Target: Cytochrome c class I from Betaproteobacteria, possibly a single domain of it: MKKALALAGILLLGMAAYGPARAEADAEAARALAKRNDCFKCHAIDKTKKGPAYARVAARLKTKPDAVAVIVEHITAGHMVQLPDGTDEKHPIIDTKDPDELSNLALWILSL

Starting nanobody (VHH), numbered sequentially along the chain: EVQLVESGGGLVQAGGSLRLSCVASGIDIDEDALAWYRQPPGNERDWVATIMGDSTKYADSVKGRFTVSRDNAKNTLYLQMNSLEPEDTATYYCWDFDPNIWGQGTLVTVSS

Structure prediction before any mutation:
Amino acid sequence: MKKALALAGILLLGMAAYGPARAEADAEAARALAKRNDCFKCHAIDKTKKGPAYARVAARLKTKPDAVAVIVEHITAGHMVQLPDGTDEKHPIIDTKDPDELSNLALWILSL
Amino acid sequence: EVQLVESGGGLVQAGGSLRLSCVASGIDIDEDALAWYRQPPGNERDWVATIMGDSTKYADSVKGRFTVSRDNAKNTLYLQMNSLEPEDTATYYCWDFDPNIWGQGTLVTVSS
């Protein structure tokens, strides 16, 4: 179950000492980056296509402390990936090197 | 941990049948792509069949003789092998597309 993204800026009450334990994703920005990079041609949220469903990736990686780094590495390195039909293909390289954009997309995928 | 465990291999006469099983643990195979591969003695590992959703695909060498299926409630992938030929002799591996995990293999020997 994916809870809605927590709204950071409005929660600055007297509990500010705790701060967010985890940065929240800007979902609109993440979706725009994914769309610009044609991610949805191969990925759906709930169904495996040419690439795995994002929800399946999120469920697997949520328990790993390096989950964001794993996703960022996967979308920037251009590794060969084995497709469900037994062939190999180079994973597309995302069109940005901006670490904030990369981590935001990774966080959004992990929220799914 | 995520594991795939194959079973059902053995010695069988040409023309015979075997059913292989691959039990997954630590992951849910629903909405995943799963495949069978085989490695003949002294040769490279070859793709045999893939199941993804309701779609199945087969290598030409096994079409009409082999059937891949799955039981999501038992978290199990199957390969029904009919009309076996000596050329089907191989170690058969179960493969899970995401997170790209292999089983340890089960040996099938088809004697003439």

All structures and effects on binding here are a prediction model's best guesses, not measurements.

## Step 1: D32→F and K57→L

Q: Do D32→F and K57→L weaken the nanobody's interaction with the target?

A: Yes, the predicted interaction weakens. In the starting template, D32 in CDR1 forms a salt bridge with target R56, while K57 in CDR2 only grazes target D85. Phenylalanine cannot make that bridge, a plausible cost, but the variant has no reliable modelled position and neither mutation is tested alone. Both are dropped.

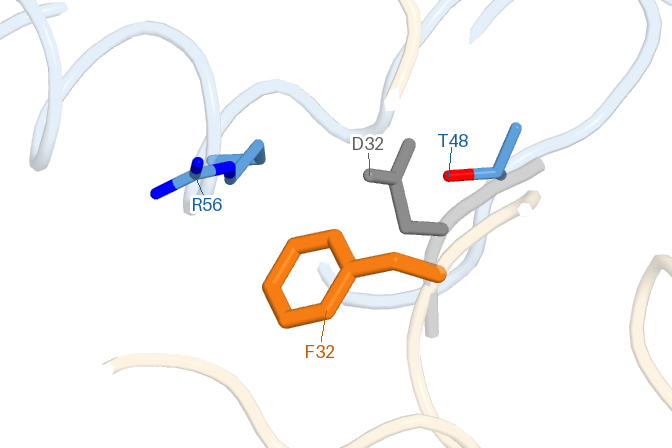
D32→F near target T48 and R56, with the old side chain gray, the new one orange and target residues blue. Throughout, dashed lines are the polar contacts of just the one model drawn; the discussion ignores those that don't recur across predictions.

## Step 2: D28→R

Q: Does the D28→R variant hold onto the target as well as before?

A: Yes, about as well, the model predicts. This CDR1 residue hydrogen-bonds to target R56 through its backbone before and after, which probably explains why reversing its charge matters little. The template keeps D28.

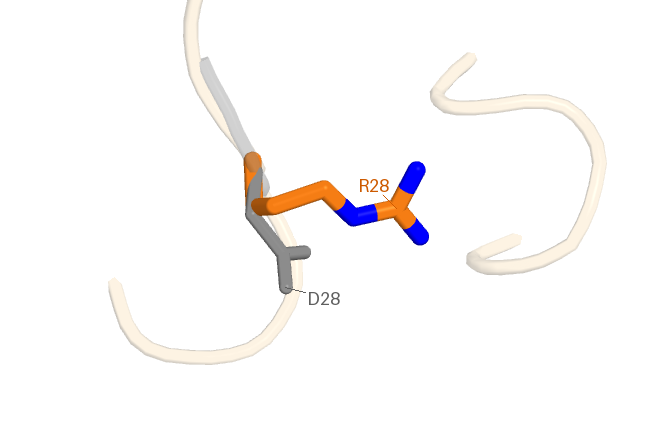
D28→R, with no target residue near enough to be drawn.

## Step 3: I27→Y and W95→Q

Q: Is complex formation favoured or disfavoured by I27→Y with W95→Q?

A: Disfavoured, by prediction. I27 in CDR1 only brushes target R56, whereas W95 in CDR3 rests against target Q82, L83 and P84. Glutamine lacks tryptophan's broad ring, though the bulkier tyrosine could also contribute. No dependable complex emerges, and the template stands.

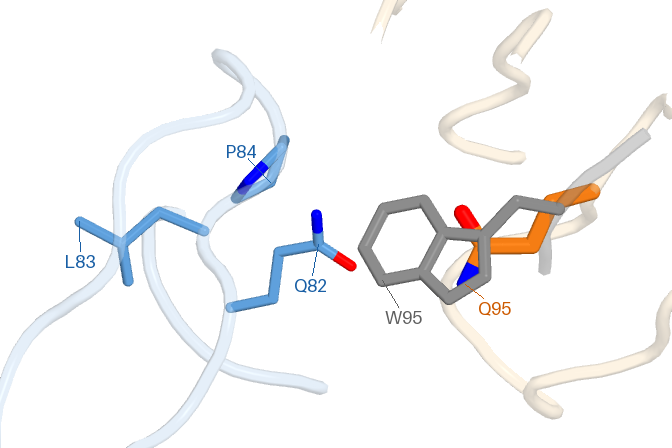
W95→Q beside target Q82, L83 and P84.

## Step 4: F97→A

Q: Does F97→A weaken the interaction?

A: Yes, it is predicted to. The ring of F97 in CDR3 lies against target loop residues T48, G51, P52 and P84, along with L83. Alanine is presumably too small to cover that surface, and the model finds no settled way to dock the variant. F97 stays.

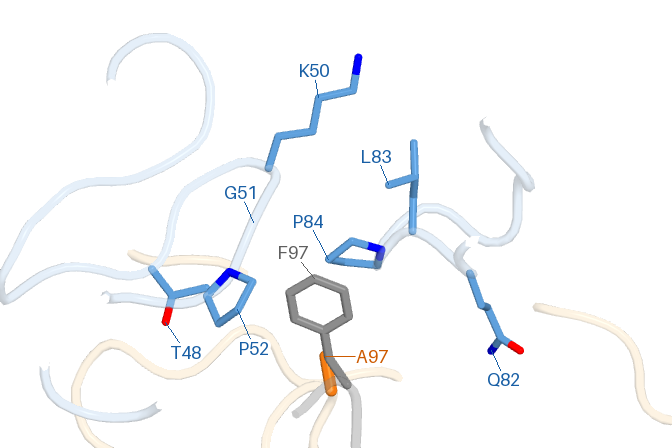
F97→A among target T48, G51, P52, L83 and P84.

## Step 5: D98→M

Q: Does the D98→M variant hold on as well as before?

A: Yes, and it is expected to hold on better. D98 in CDR3 touches target P52 and forms salt bridges with target R56 and R60. Methionine gives up those bridges, keeps the backbone hydrogen bond to R56, and packs against P52, R56, V57 and R60. Its flexible, nonpolar chain seems to suit the proline, valine and arginine stems better than a charge does.

Elsewhere, binder D32 gains a hydrogen bond to target T48, binder K57 a salt bridge to target D85, and binder P99 a backbone hydrogen bond to target R60, while binder F97 leaves target L83. This variant becomes the template.

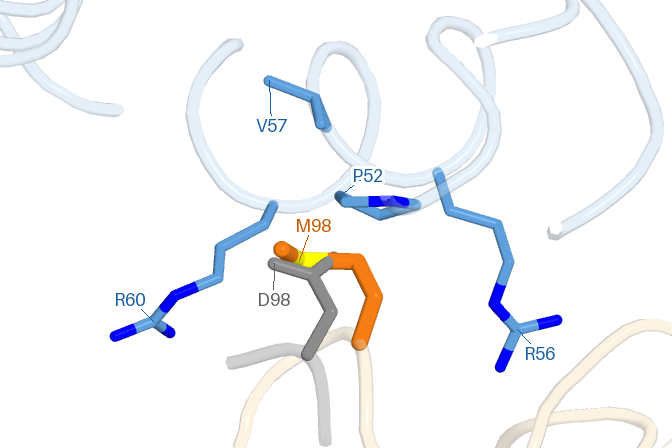
D98→M with target P52, R56, V57 and R60.

## Step 6: I27→S and F97→Y

Q: Do I27→S and F97→Y favour or disfavour complex formation?

A: Neither; predicted formation is about the same. Tyrosine keeps most of the ring's packing and adds a hydrogen bond to the backbone of target K50. However, serine scarcely reaches target R56, which I27 now leans on, and binder P99 loses its hydrogen bond to target R60. Gains and losses may cancel. Neither mutation is kept.

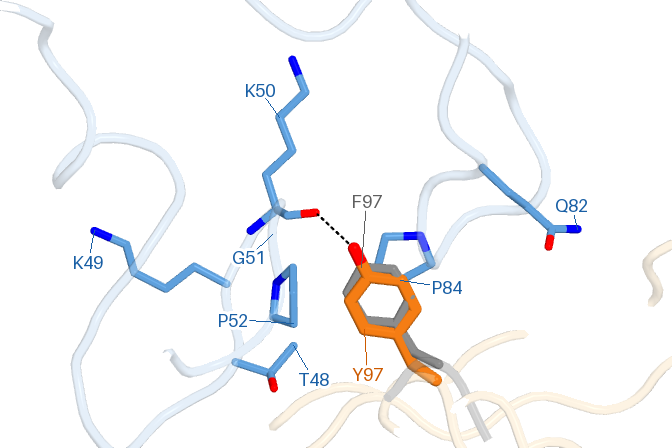
F97→Y beside target T48, K50, G51, P52 and P84.

## Step 7: I27→P

Q: Does I27→P weaken the interaction?

A: Yes, the computed interaction is weaker. Proline loses the packing on target R56 and only skims target R60. Binder D32 and D96 gain salt bridges to R60, but the binder's D32, K57 and W95 lose their links to target T48, D85 and P84, respectively. Proline's constrained backbone may reshape CDR1 and shift the whole fit. I27 stays.

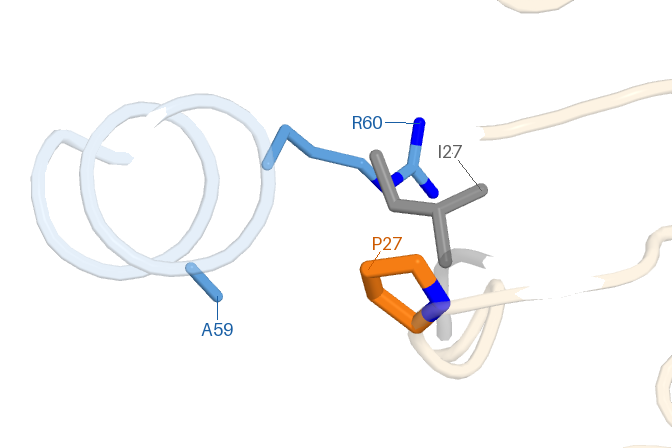
I27→P near target A59 and R60, with the old binder laid onto the new pose.

## Step 8: P99→V

Q: Does the P99→V variant keep its hold on the target?

A: No, its predicted hold is far poorer. P99 in CDR3 sits against target R60 and hydrogen-bonds to it through the backbone. Valine is similar in size and also nonpolar, yet yields no trustworthy complex, suggesting that proline's ring sets the loop's shape. The template is unchanged.

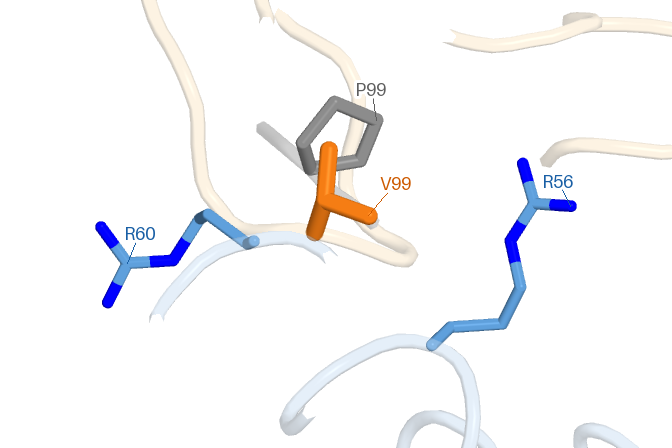
P99→V near target R56 and R60.

## Step 9: D32→N and A33→K

Q: Is complex formation favoured or disfavoured by D32→N with A33→K?

A: Strongly disfavoured in the model. Asparagine removes the charge that pairs D32 with target R56, and lysine puts a long, positive chain where little A33 meets target P84. Either could be costly, and the variant's placement is too uncertain to say which. Both are discarded.

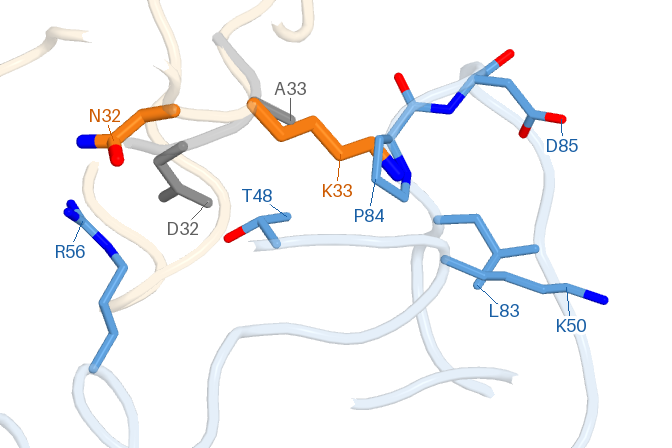
D32→N and A33→K near target T48, R56 and P84, with the variant laid onto the earlier design's pose.

## Step 10: K57→M and F97→Y

Q: Do K57→M and F97→Y weaken the interaction?

A: No, the predicted interaction tightens. Methionine trades lysine's salt bridge with target D85 for packing on P84 and D85. Tyrosine retains all the ring's contacts, while its hydroxyl bonds to the backbone of target K50. The same tyrosine brought no net gain alongside I27→S, so the credit belongs to this pair together. Both enter the template.

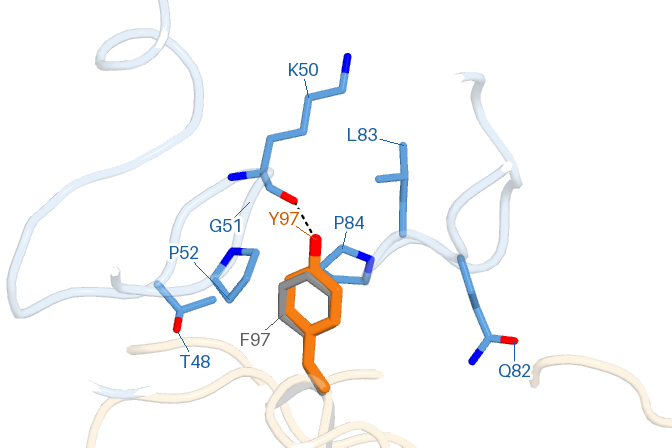
F97→Y with target T48, K50, G51, P52 and P84.

## Step 11: E31→D and N100→D

Q: Does the variant with E31→D and N100→D hold on as well as before?

A: Yes, and even better by prediction. In CDR1, the shorter aspartate preserves E31's backbone hydrogen bonds with target T48 and adds packing and a salt bridge with target R56. Position 100 in CDR3 makes no lasting contact either way. The new bridge is the likelier explanation, although extra negative charge may also suit this basic surface. Both are carried forward.

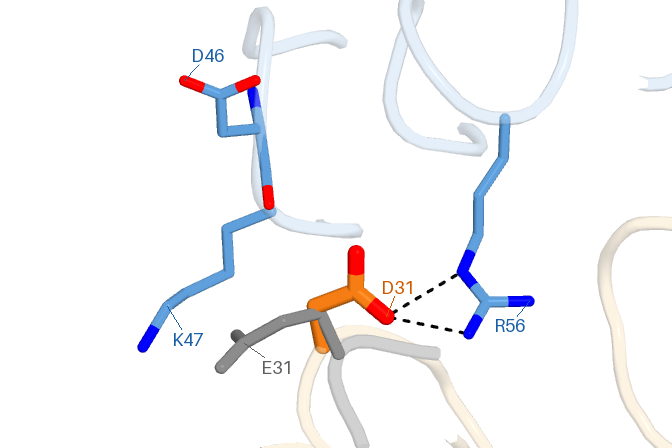
E31→D near target D46, K47 and R56.

## Step 12: Y97→W and P99→V

Q: Do Y97→W and P99→V favour or disfavour complex formation?

A: They are computed to disfavour it heavily. Tryptophan lacks the hydroxyl that bonds to target K50, valine replaces the proline against target R60, and no credible docking results. P99→V was already very damaging alone, so little can be concluded about tryptophan. The template stands.

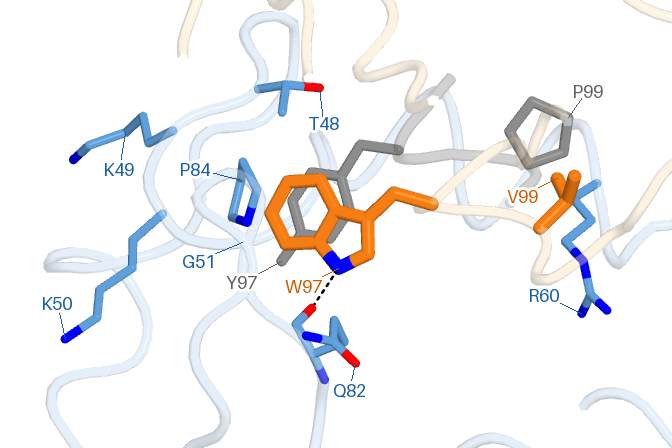
Y97→W and P99→V near target T48, K50, R60 and P84.

## Step 13: Y97→F and P99→F

Q: Do Y97→F and P99→F weaken the interaction?

A: Yes, greatly, according to the model. F97 still packs against the target loops but loses the bond to target K50. F99 touches target R60 without the backbone hydrogen bond. Binder I27 and D31 also lose packing on target R56, and D31 loses part of its bonding to target T48. Since earlier templates accommodated F97, the missing proline is the stronger suspect. Neither is kept.

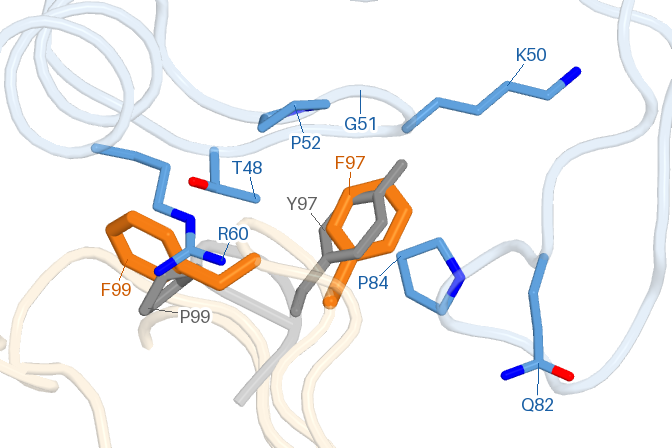
Y97→F and P99→F with target T48, K50, P52, R60 and P84.

## Step 14: D31→G and P99→N

Q: Does the variant with D31→G and P99→N hold on as well as before?

A: No, it is expected to hold on far less well. Glycine removes the side chain that pairs with target R56, and asparagine replaces the proline at target R60. Both could loosen their loops, but the model cannot place this variant with any assurance. The template stays.

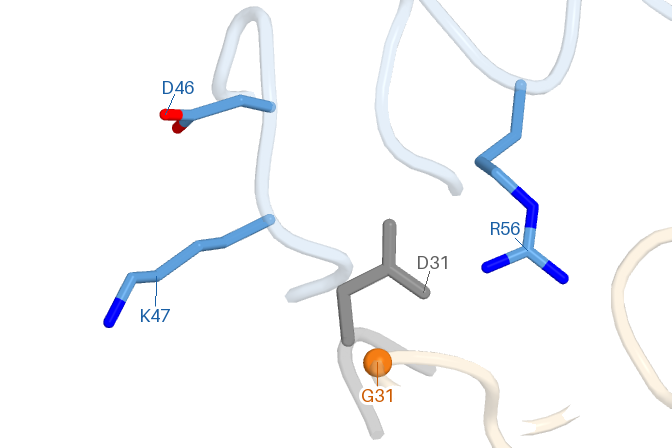
D31→G near target D46, K47 and R56.

## Step 15: M98→D and P99→F

Q: Is complex formation favoured or disfavoured by M98→D with P99→F?

A: Disfavoured, the model predicts. Aspartate hydrogen-bonds to target T48 and the backbone of A53, but gives up methionine's packing on V57 and R60. F99 spreads over target R56, A59 and R60 and keeps its backbone bond, while binder I27 and D31 again lose packing on R56. The new contacts apparently fail to repay these losses, and both mutations are dropped.

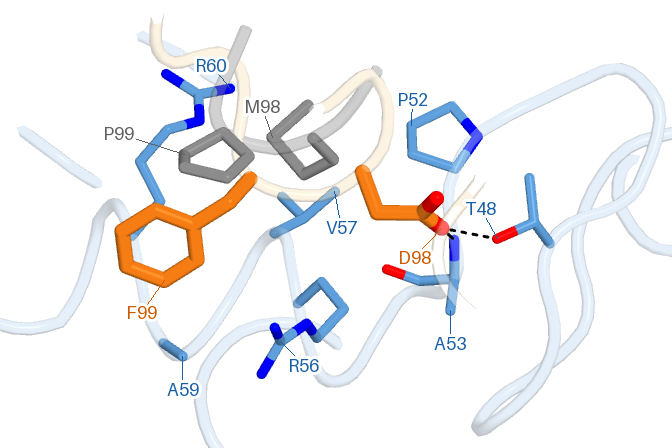
M98→D and P99→F among target T48, P52, A53, R56, V57, A59 and R60.

## Step 16: I29→L and D31→H

Q: Do I29→L and D31→H weaken the interaction?

A: Yes, the modelled interaction weakens sharply. Histidine keeps a backbone bond with target T48 and touches target K47, but loses the salt bridge and packing with R56. That probably matters most, though position 29, which makes no persistent target contact, could influence CDR1's shape. The template is retained.

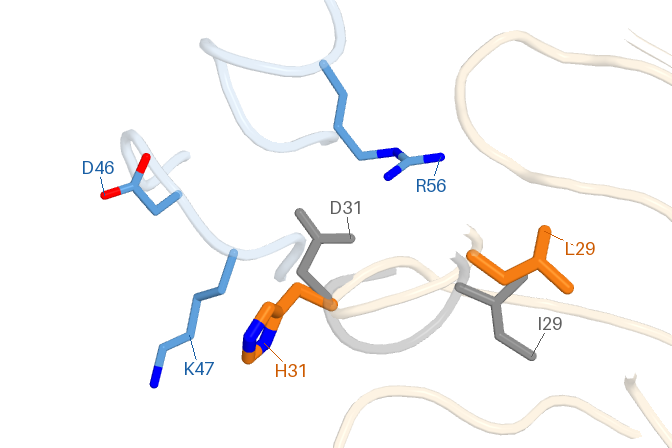
I29→L and D31→H near target D46, K47 and R56.

## Step 17: M57→H and W95→H

Q: Does the variant with M57→H and W95→H still hold on as well?

A: No, its predicted hold is much worse. In the template, M57 lies against target D85 and W95 against target Q82. Histidine is more polar than either and may replace their packing poorly, but with no convincing complex the cause stays unresolved. Both are dropped.

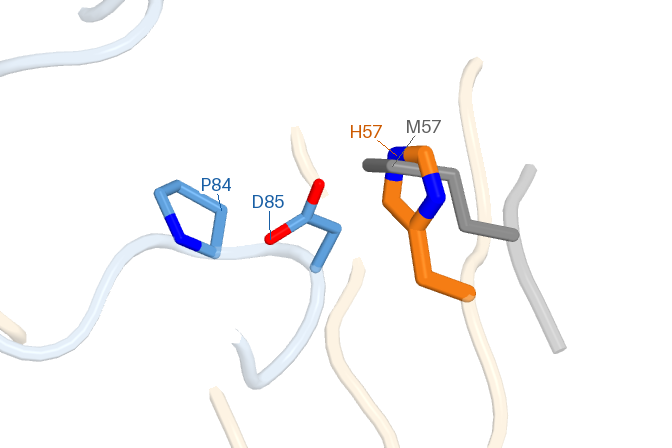
M57→H beside target P84 and D85.

## The resulting design

The best design is the template from step 11, carrying E31→D, K57→M, F97→Y, D98→M and N100→D. It is predicted to bind far better than the start, though its modelled interface is only moderately certain.

Its sequence: EVQLVESGGGLVQAGGSLRLSCVASGIDIDDDALAWYRQPPGNERDWVATIMGDSTMYADSVKGRFTVSRDNAKNTLYLQMNSLEPEDTATYYCWDYMPDIWGQGTLVTVSS

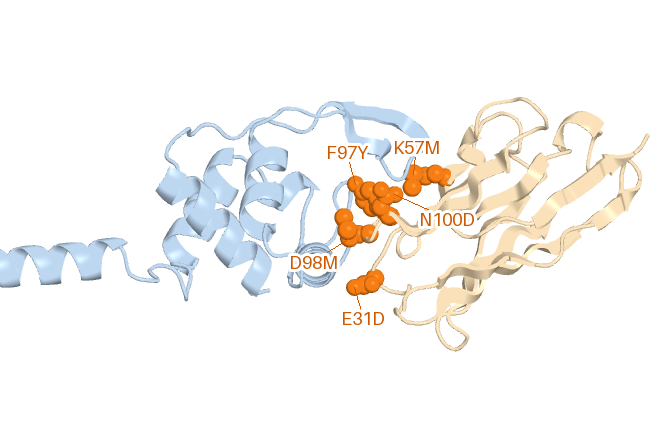
The final complex, with the target pale blue, the binder pale orange and side chains that differ from the start as orange spheres.

## What this target wants

The predictions favour acidic side chains around target R56, supplied by binder D31, D32 and D96, with I27 packed alongside. At binder position 98 they prefer methionine to aspartate, lying across target P52, R56, V57 and R60. Proline is favoured at 99, against target R60.

On the target loops, they favour an aromatic ring at binder 97, where tyrosine can also bond to target K50's backbone. Binder W95 and M57 rest on target Q82 and D85, and a small A33 meets target P84, though these were only changed in pairs. Binder W47, T50 and M52 also contact this region but are untested.

The predictions argue against replacing binder P99, shrinking 97 to alanine or putting proline at 27. Every variant lacking the negative charge at 31 or 32 also fares worse, although each carries a second mutation.